# Designing a binder for limonene-1,2-epoxide hydrolase, one round at a time

Target, limonene-1,2-epoxide hydrolase from Streptosporangiales: MKGEVRAKEQDHDHHRPRAVVIRYVEAVRDGDADVIYDSFAADATWHYPGDLPISKTWHGRDAIVDDFLGGMGPILVPGSMTIELVGTIAEGDRVVAEWTSKADTVFGTVYDNRCIGVFTVRDGKITSVVEYSDTRHVAAALFPGHGAPVLARTVQAP

Starting binder, an 87-residue minibinder: ETLLEEYIIALIELAASDRDVLYEVIEILQDLAKDADPDDIKVYKAVIKELKKKRKKAKGKNKKFYSALISFFKQLIKRLRRRRRKR

The target is an enzyme that uses water to open the epoxide ring of limonene epoxide. Every structure and every outcome below is computed, not measured, so whether any of these designs really binds is unknown.

The binder meets the target through its helices 2 and 4, and the site has three regions. One is acidic: target residues D62, D66 and D67, with Y37 close by. On the binder, R79, R82 and K86 of helix 4 form salt bridges there. The second is greasy, built from the target's P74, V77, P78, V106 and F107. Binder residues L22 and I26 of helix 2 and F65, A68, L69 and F72 of helix 4 lie against it. The third, around the target's F143, G145, H146 and V150, faces Y23 and E24 of the binder. Two positive target residues, K56 and R61, sit near the binder's own lysines K34 and K86.

Each round applies its substitutions to the running best, the highest-ranked design so far.

## Round 1: E24→Q/R79→V

E24 on helix 2 becomes glutamine and R79 on helix 4 becomes valine. The pair scores above the running best and is carried forward. E24's side chain hydrogen-bonds to the backbone of the target's V150; Q24 has only faint contact with G145 and P149. R79 lies against D66 and forms a salt bridge with D67, while V79 keeps only the D66 contact. Y23 also gains contact with P144. These contacts don't explain the gain, since both positions appear to give up a polar interaction.

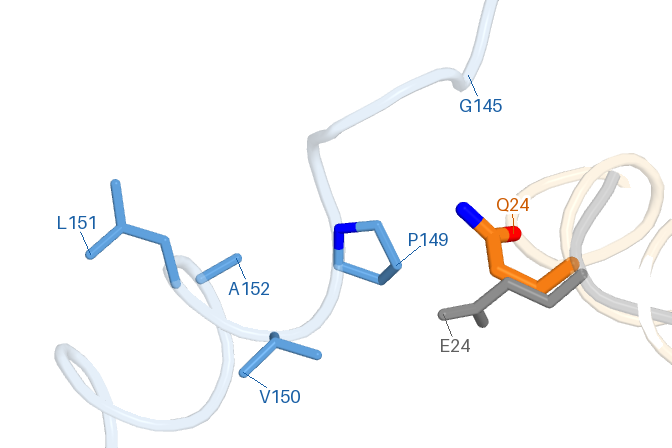
Close-up of E24→Q, with the old side chain gray, the new one orange and target residues including G145, P149 and V150 in blue. Each close-up shows one of several predicted models, with close polar atoms joined by dashes; the text goes by what most predictions agree on, which may be fewer bonds.

## Round 2: I26→V/A68→L

Here I26 on helix 2 is trimmed to valine, and A68 on helix 4 grows to leucine. The result falls far below the running best, which stays in place. V26 still touches P74 and F107 and adds I75. L68 reaches beyond P74 to V77, P78 and V106, yet its neighbors K64 and S67 lose their contacts with V77 and P78. One possible reading is that the larger leucine crowds them out, though the two substitutions can't be separated.

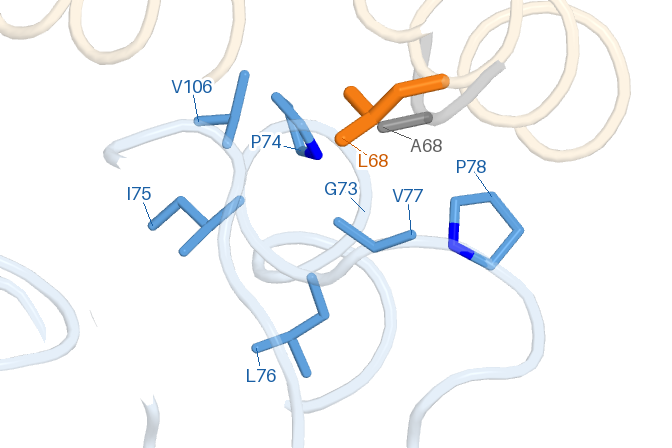
Close-up of A68→L beside target residues P74, V77, P78 and V106.

## Round 3: I26→V/F65→H

Valine is placed at 26 again, this time with histidine replacing F65 on helix 4. Together they are predicted to be strongly damaging, and the running best is kept. V26 again touches P74, I75 and F107, and H65 stays against V106 as F65 does. L69 loses P74. Histidine is more polar than phenylalanine, which may suit greasy V106 less well, but the contacts alone don't account for so large a drop.

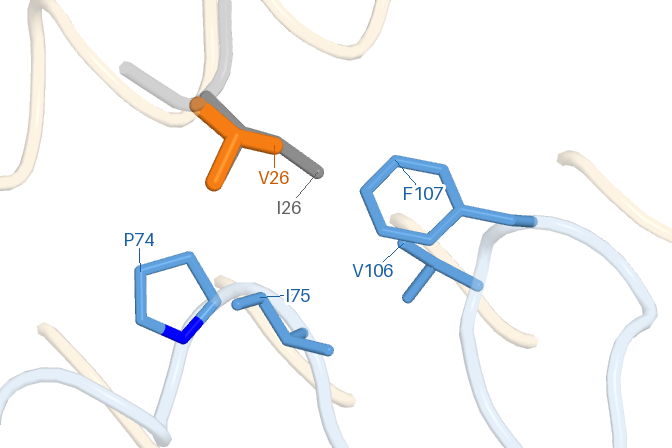
Close-up of I26→V beside target residues P74, I75, V106 and F107.

## Round 4: R19→S/L69→M

R19 on helix 2 becomes serine, and L69 on helix 4 becomes methionine. This combination is predicted to be tolerated, scoring about level with the running best, and is not carried forward. R19's side chain hydrogen-bonds to the backbone of V106; the shorter S19 has no steady contact with the target. M69 stays against P74, as might be expected when one flexible, greasy side chain replaces another.

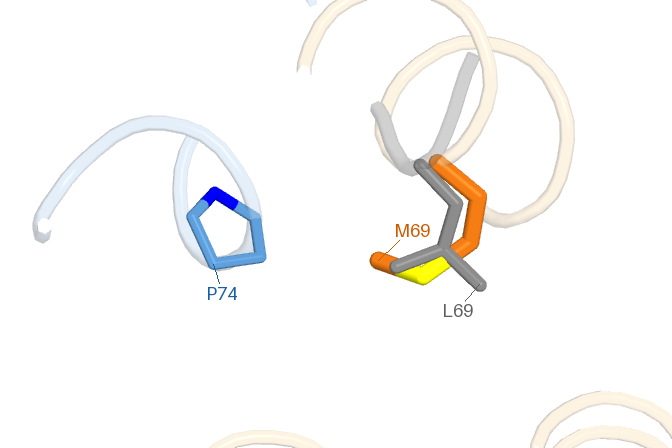
Close-up of L69→M beside target residue P74.

## Round 5: I26→F/K86→W

I26 becomes phenylalanine and K86, near the end of helix 4, becomes tryptophan. The design scores far below the running best and is dropped. I26 sits against P74 and F107, and K86 bonds to Y37 and D62. The model doesn't settle on a placement for the new design, so its contacts can't be read. Tryptophan does lack the positive charge that lysine offers D62, which probably counts against it.

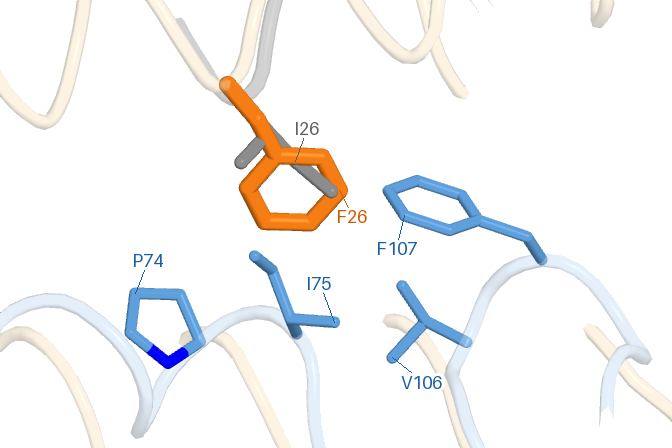
Close-up of I26→F beside target residues P74, I75, V106 and F107.

## Round 6: E6→K/F72→Y

E6 on helix 1 becomes lysine, and F72 on helix 4 becomes tyrosine. The pair is predicted to be advantageous and becomes the running best. Position 6 has no steady contact with the target before or after. Y72 keeps the contacts of F72 with G73 and P74, so the ring's place at the interface is preserved. The contacts don't show where the gain comes from.

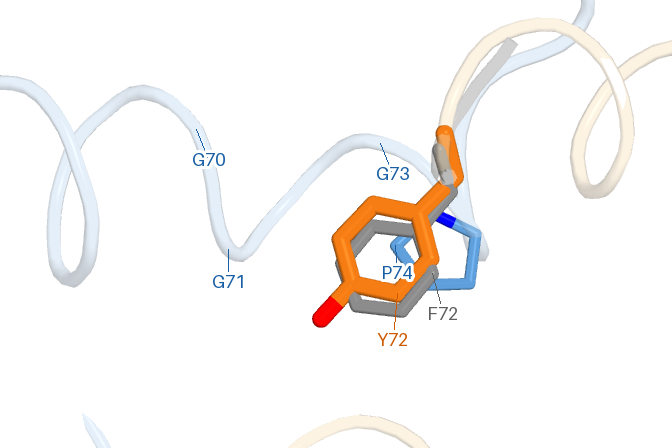
Close-up of F72→Y beside target residues G70, G71, G73 and P74.

## Round 7: K34→F/R82→Y

Two positive residues turn aromatic: K34 on helix 2 and R82 on helix 4. The outcome is far below the running best, which stands. K34 lies near the target's K56, where like charges should repel, while R82 touches Y37 and forms salt bridges with D62 and D66. No reliable placement emerges for the altered binder. Losing R82's charge opposite two acids is a likely contributor, though K34→F may share the blame.

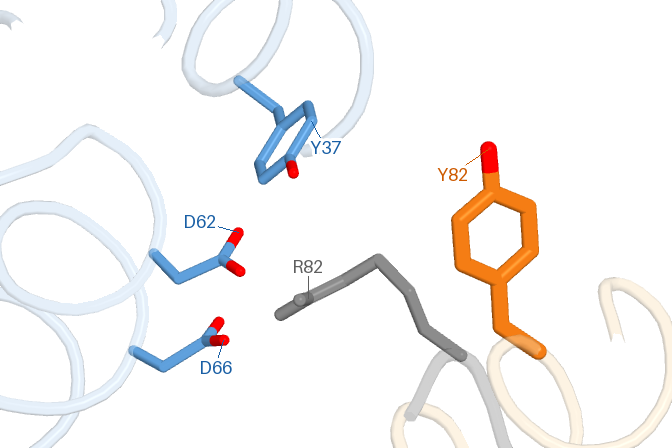
Close-up of R82→Y beside target residues Y37, D62 and D66.

## Round 8: L22→G/L69→P

L22 on helix 2 becomes glycine, and L69 on helix 4 becomes proline. This is predicted to be severely damaging, and the running best is unchanged. L22 covers V106 and F107, while L69 rests on P74. The new complex has no dependable predicted arrangement. Proline tends to disrupt helices and glycine has no side chain to cover the greasy surface, so either could plausibly be at fault.

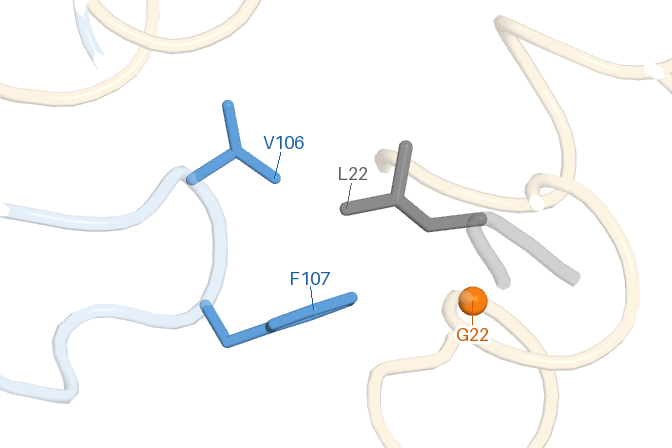
Close-up of L22→G beside target residues V106 and F107.

## Round 9: Y23→M/F65→G

Y23 on helix 2 becomes methionine, and F65 on helix 4 becomes glycine. The pair scores about the same as the running best and is not adopted. M23 keeps F107, F143, P144 and H146, losing only G145. G65 hardly meets V106. Elsewhere, Q24 gains a hydrogen bond to the backbone of G145 and E27 gains one to H146, which may help offset the loss.

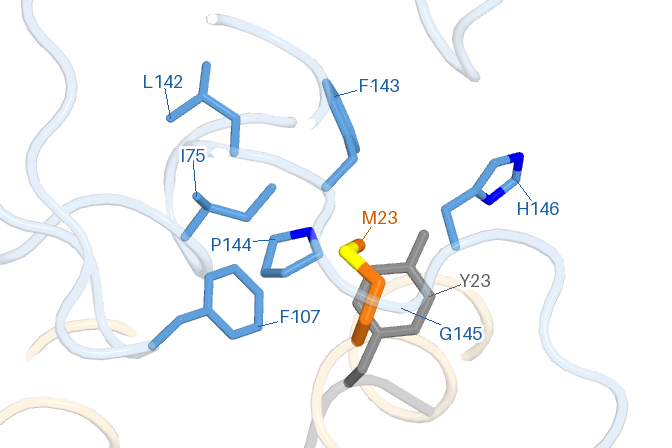
Close-up of Y23→M beside target residues F107, F143, P144, G145 and H146.

## Round 10: K61→L/Q75→F

Two polar residues on helix 4 turn greasy: K61 becomes leucine and Q75 becomes phenylalanine. The design scores above the running best and replaces it. Neither original side chain has steady contact with the target. L61 now touches F107 and G108, and F75 touches D66 and G70. S71 also gains P78, while Y23 loses P144. The new contacts, especially greasy leucine against F107, probably contribute, but the round can't divide the credit.

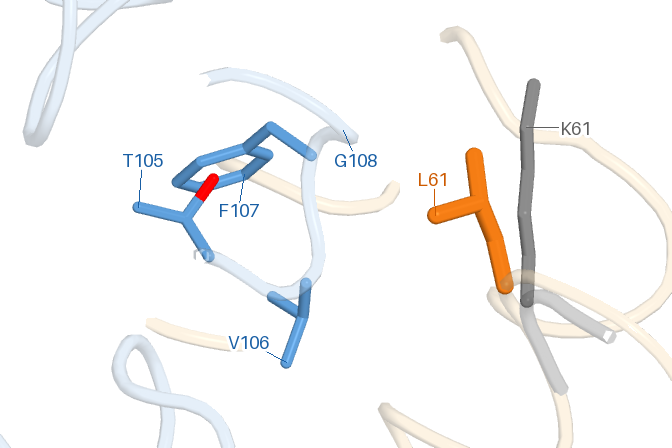
Close-up of K61→L beside target residues T105, V106, F107 and G108.

## Round 11: S67→W/R82→G

S67 on helix 4 becomes tryptophan, and R82 becomes glycine. The pair scores below the running best and goes no further. W67 keeps P78 and adds V77. G82 gives up Y37 and the salt bridges with D62 and D66, and the neighboring R83 loses its own salt bridge with D66. The lost positive charge beside these acids probably outweighs the extra greasy contact.

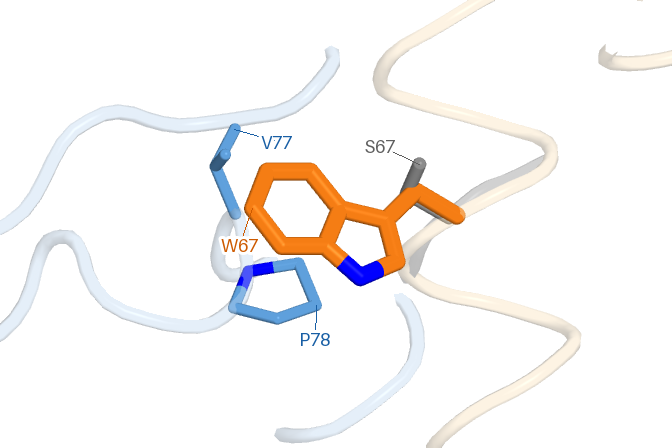
Close-up of S67→W beside target residues V77 and P78.

## Round 12: L61→F/F75→D

L61 becomes phenylalanine and F75 becomes aspartate. They are predicted to be damaging together, so the running best holds. F61 shifts from F107 and G108 to V106, where F65 loses its contact, and R19 loses its hydrogen bond to that residue's backbone. D75 has no steady contact. A negative side chain near the target's D66 is likely to be unwelcome.

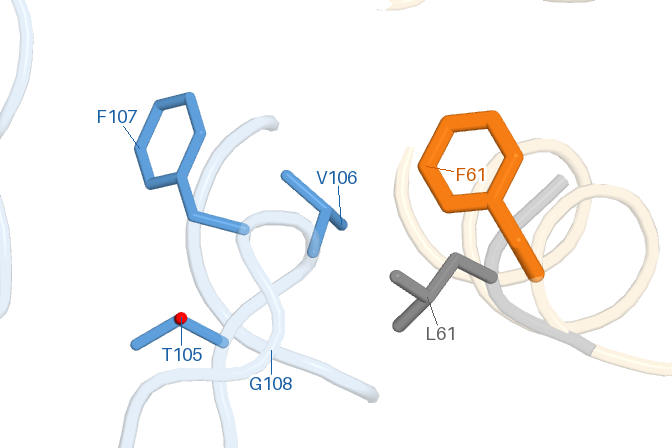
Close-up of L61→F, paired here with F75→D, beside target residues T105, V106, F107 and G108.

## Round 13: K34→L/L61→F

Phenylalanine at 61 is combined with leucine at 34. The score is below the running best, and neither substitution is kept. L34 retains K34's contact with D67 and removes the like charge near K56. F61 loses F107 and G108 and only grazes V106, while R19 and F65 lose their V106 contacts. The larger ring at 61 may disturb its surroundings.

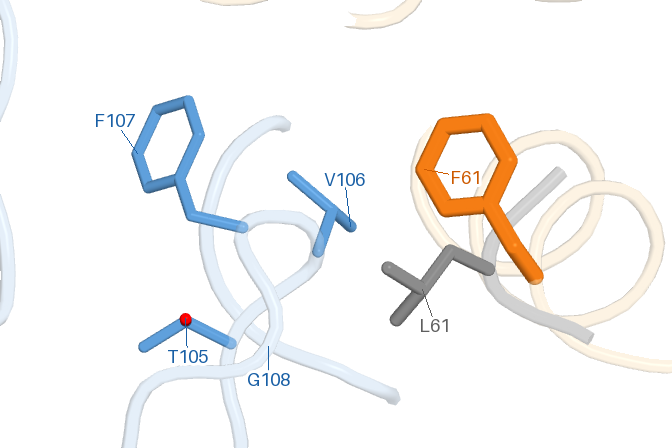
Close-up of L61→F, paired here with K34→L, beside target residues T105, V106, F107 and G108.

## Round 14: L61→F/L69→H

Phenylalanine at 61 now comes with histidine at 69. This design lands far below the running best and is set aside. F61 again trades F107 and G108 for V106, and R19 again loses its hydrogen bond. H69 still touches P74, but its greater polarity may suit that greasy spot less well than leucine.

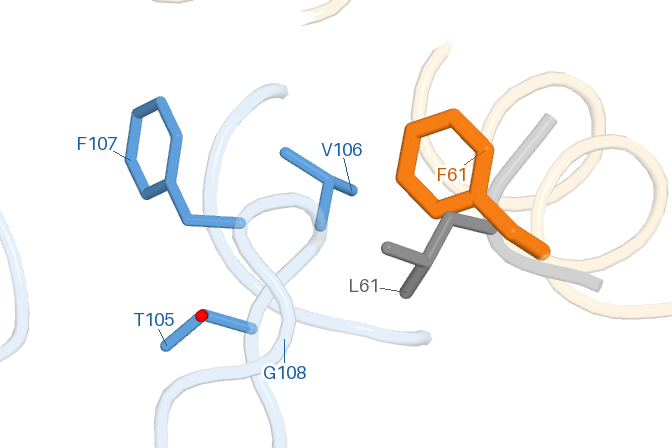
Close-up of L61→F, paired here with L69→H, beside target residues T105, V106, F107 and G108.

## Round 15: K64→T/F75→V

K64 on helix 4 becomes threonine, and F75 becomes valine. The pair scores below the running best, which remains. T64 keeps V77 and adds V106. V75 is smaller than phenylalanine and loses D66 and G70, which may contribute, but the contacts don't settle which substitution matters.

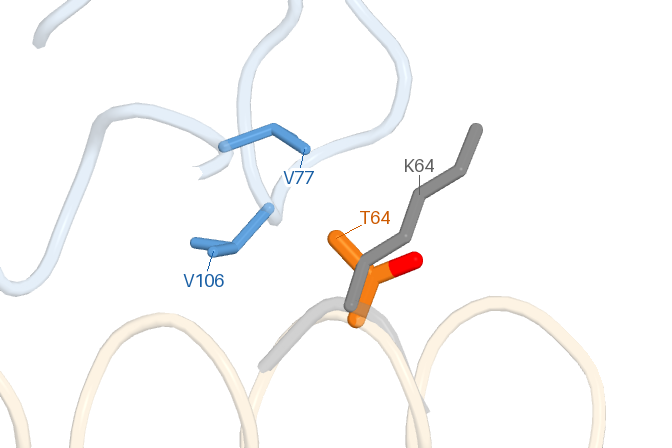
Close-up of K64→T beside target residues V77 and V106.

## Round 16: Y23→H/F75→I

Y23 becomes histidine, and F75 becomes isoleucine. Both together are predicted to be tolerated, level with the running best, and are not carried forward. H23 keeps F107 and G145, adds a hydrogen bond to the backbone of G145, and loses F143 and H146. I75 has no steady contact. The new hydrogen bond may compensate for some of what is lost.

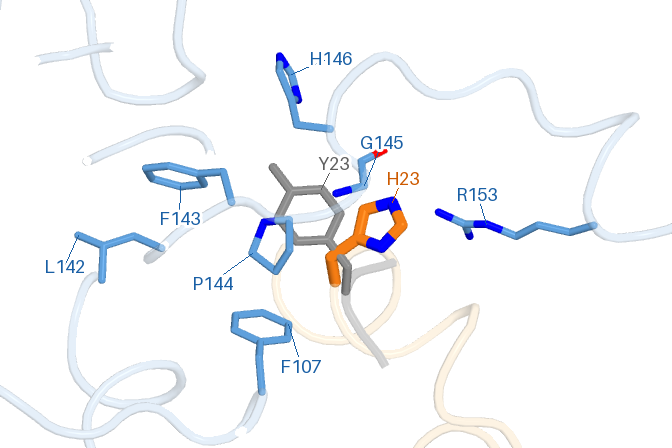
Close-up of Y23→H beside target residues F107, F143, G145 and H146.

## The best design

The overall best is the design from round 10, carrying E6→K, E24→Q, K61→L, F72→Y, Q75→F and R79→V. It is predicted to be far better than the start, with a confidently modelled interface.

Final binder: ETLLEKYIIALIELAASDRDVLYQVIEILQDLAKDADPDDIKVYKAVIKELKKKRKKAKGLNKKFYSALISYFKFLIKVLRRRRRKR

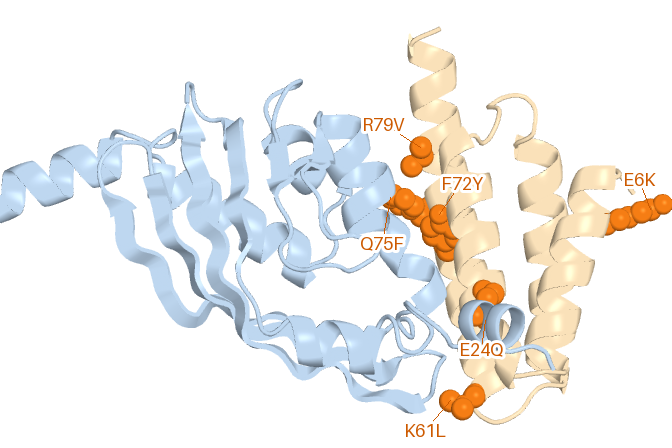
The whole final complex, with the target pale blue, the binder pale orange and the side chains that differ from the start shown as orange spheres.

## What this target wants from a binder

The predictions favor a greasy stretch along helices 2 and 4, facing P74, V106 and F107 of the target. Leucine at 61 is the best-supported choice: phenylalanine there loses F107 and G108 and falls short in every pairing tried. Isoleucine at 26 looks worth keeping, since both valine and phenylalanine appear only in much weaker designs, though always with a partner. At 69, leucine or methionine seems suitable, while histidine and proline occur in designs that fail badly. Keeping L22 and a small residue at 68 is sensible, on thinner evidence.

Near D62 and D66, the binder should offer positive charge. Both replacements of R82 come with losses, and so does the one replacement of K86. Not every charge there is needed, however, as R79→V belongs to a winning pair. An aromatic residue at 72 fits beside G73 and P74. Phenylalanine at 75 is favored, but isoleucine passes in one pairing; aspartate is best avoided.

Some positions look forgiving. Y23 accepts methionine or histidine, R19→S passes, and F65→G passes where F65→H does not, each in company. Because every round changes two residues, these lessons are leads to test one at a time.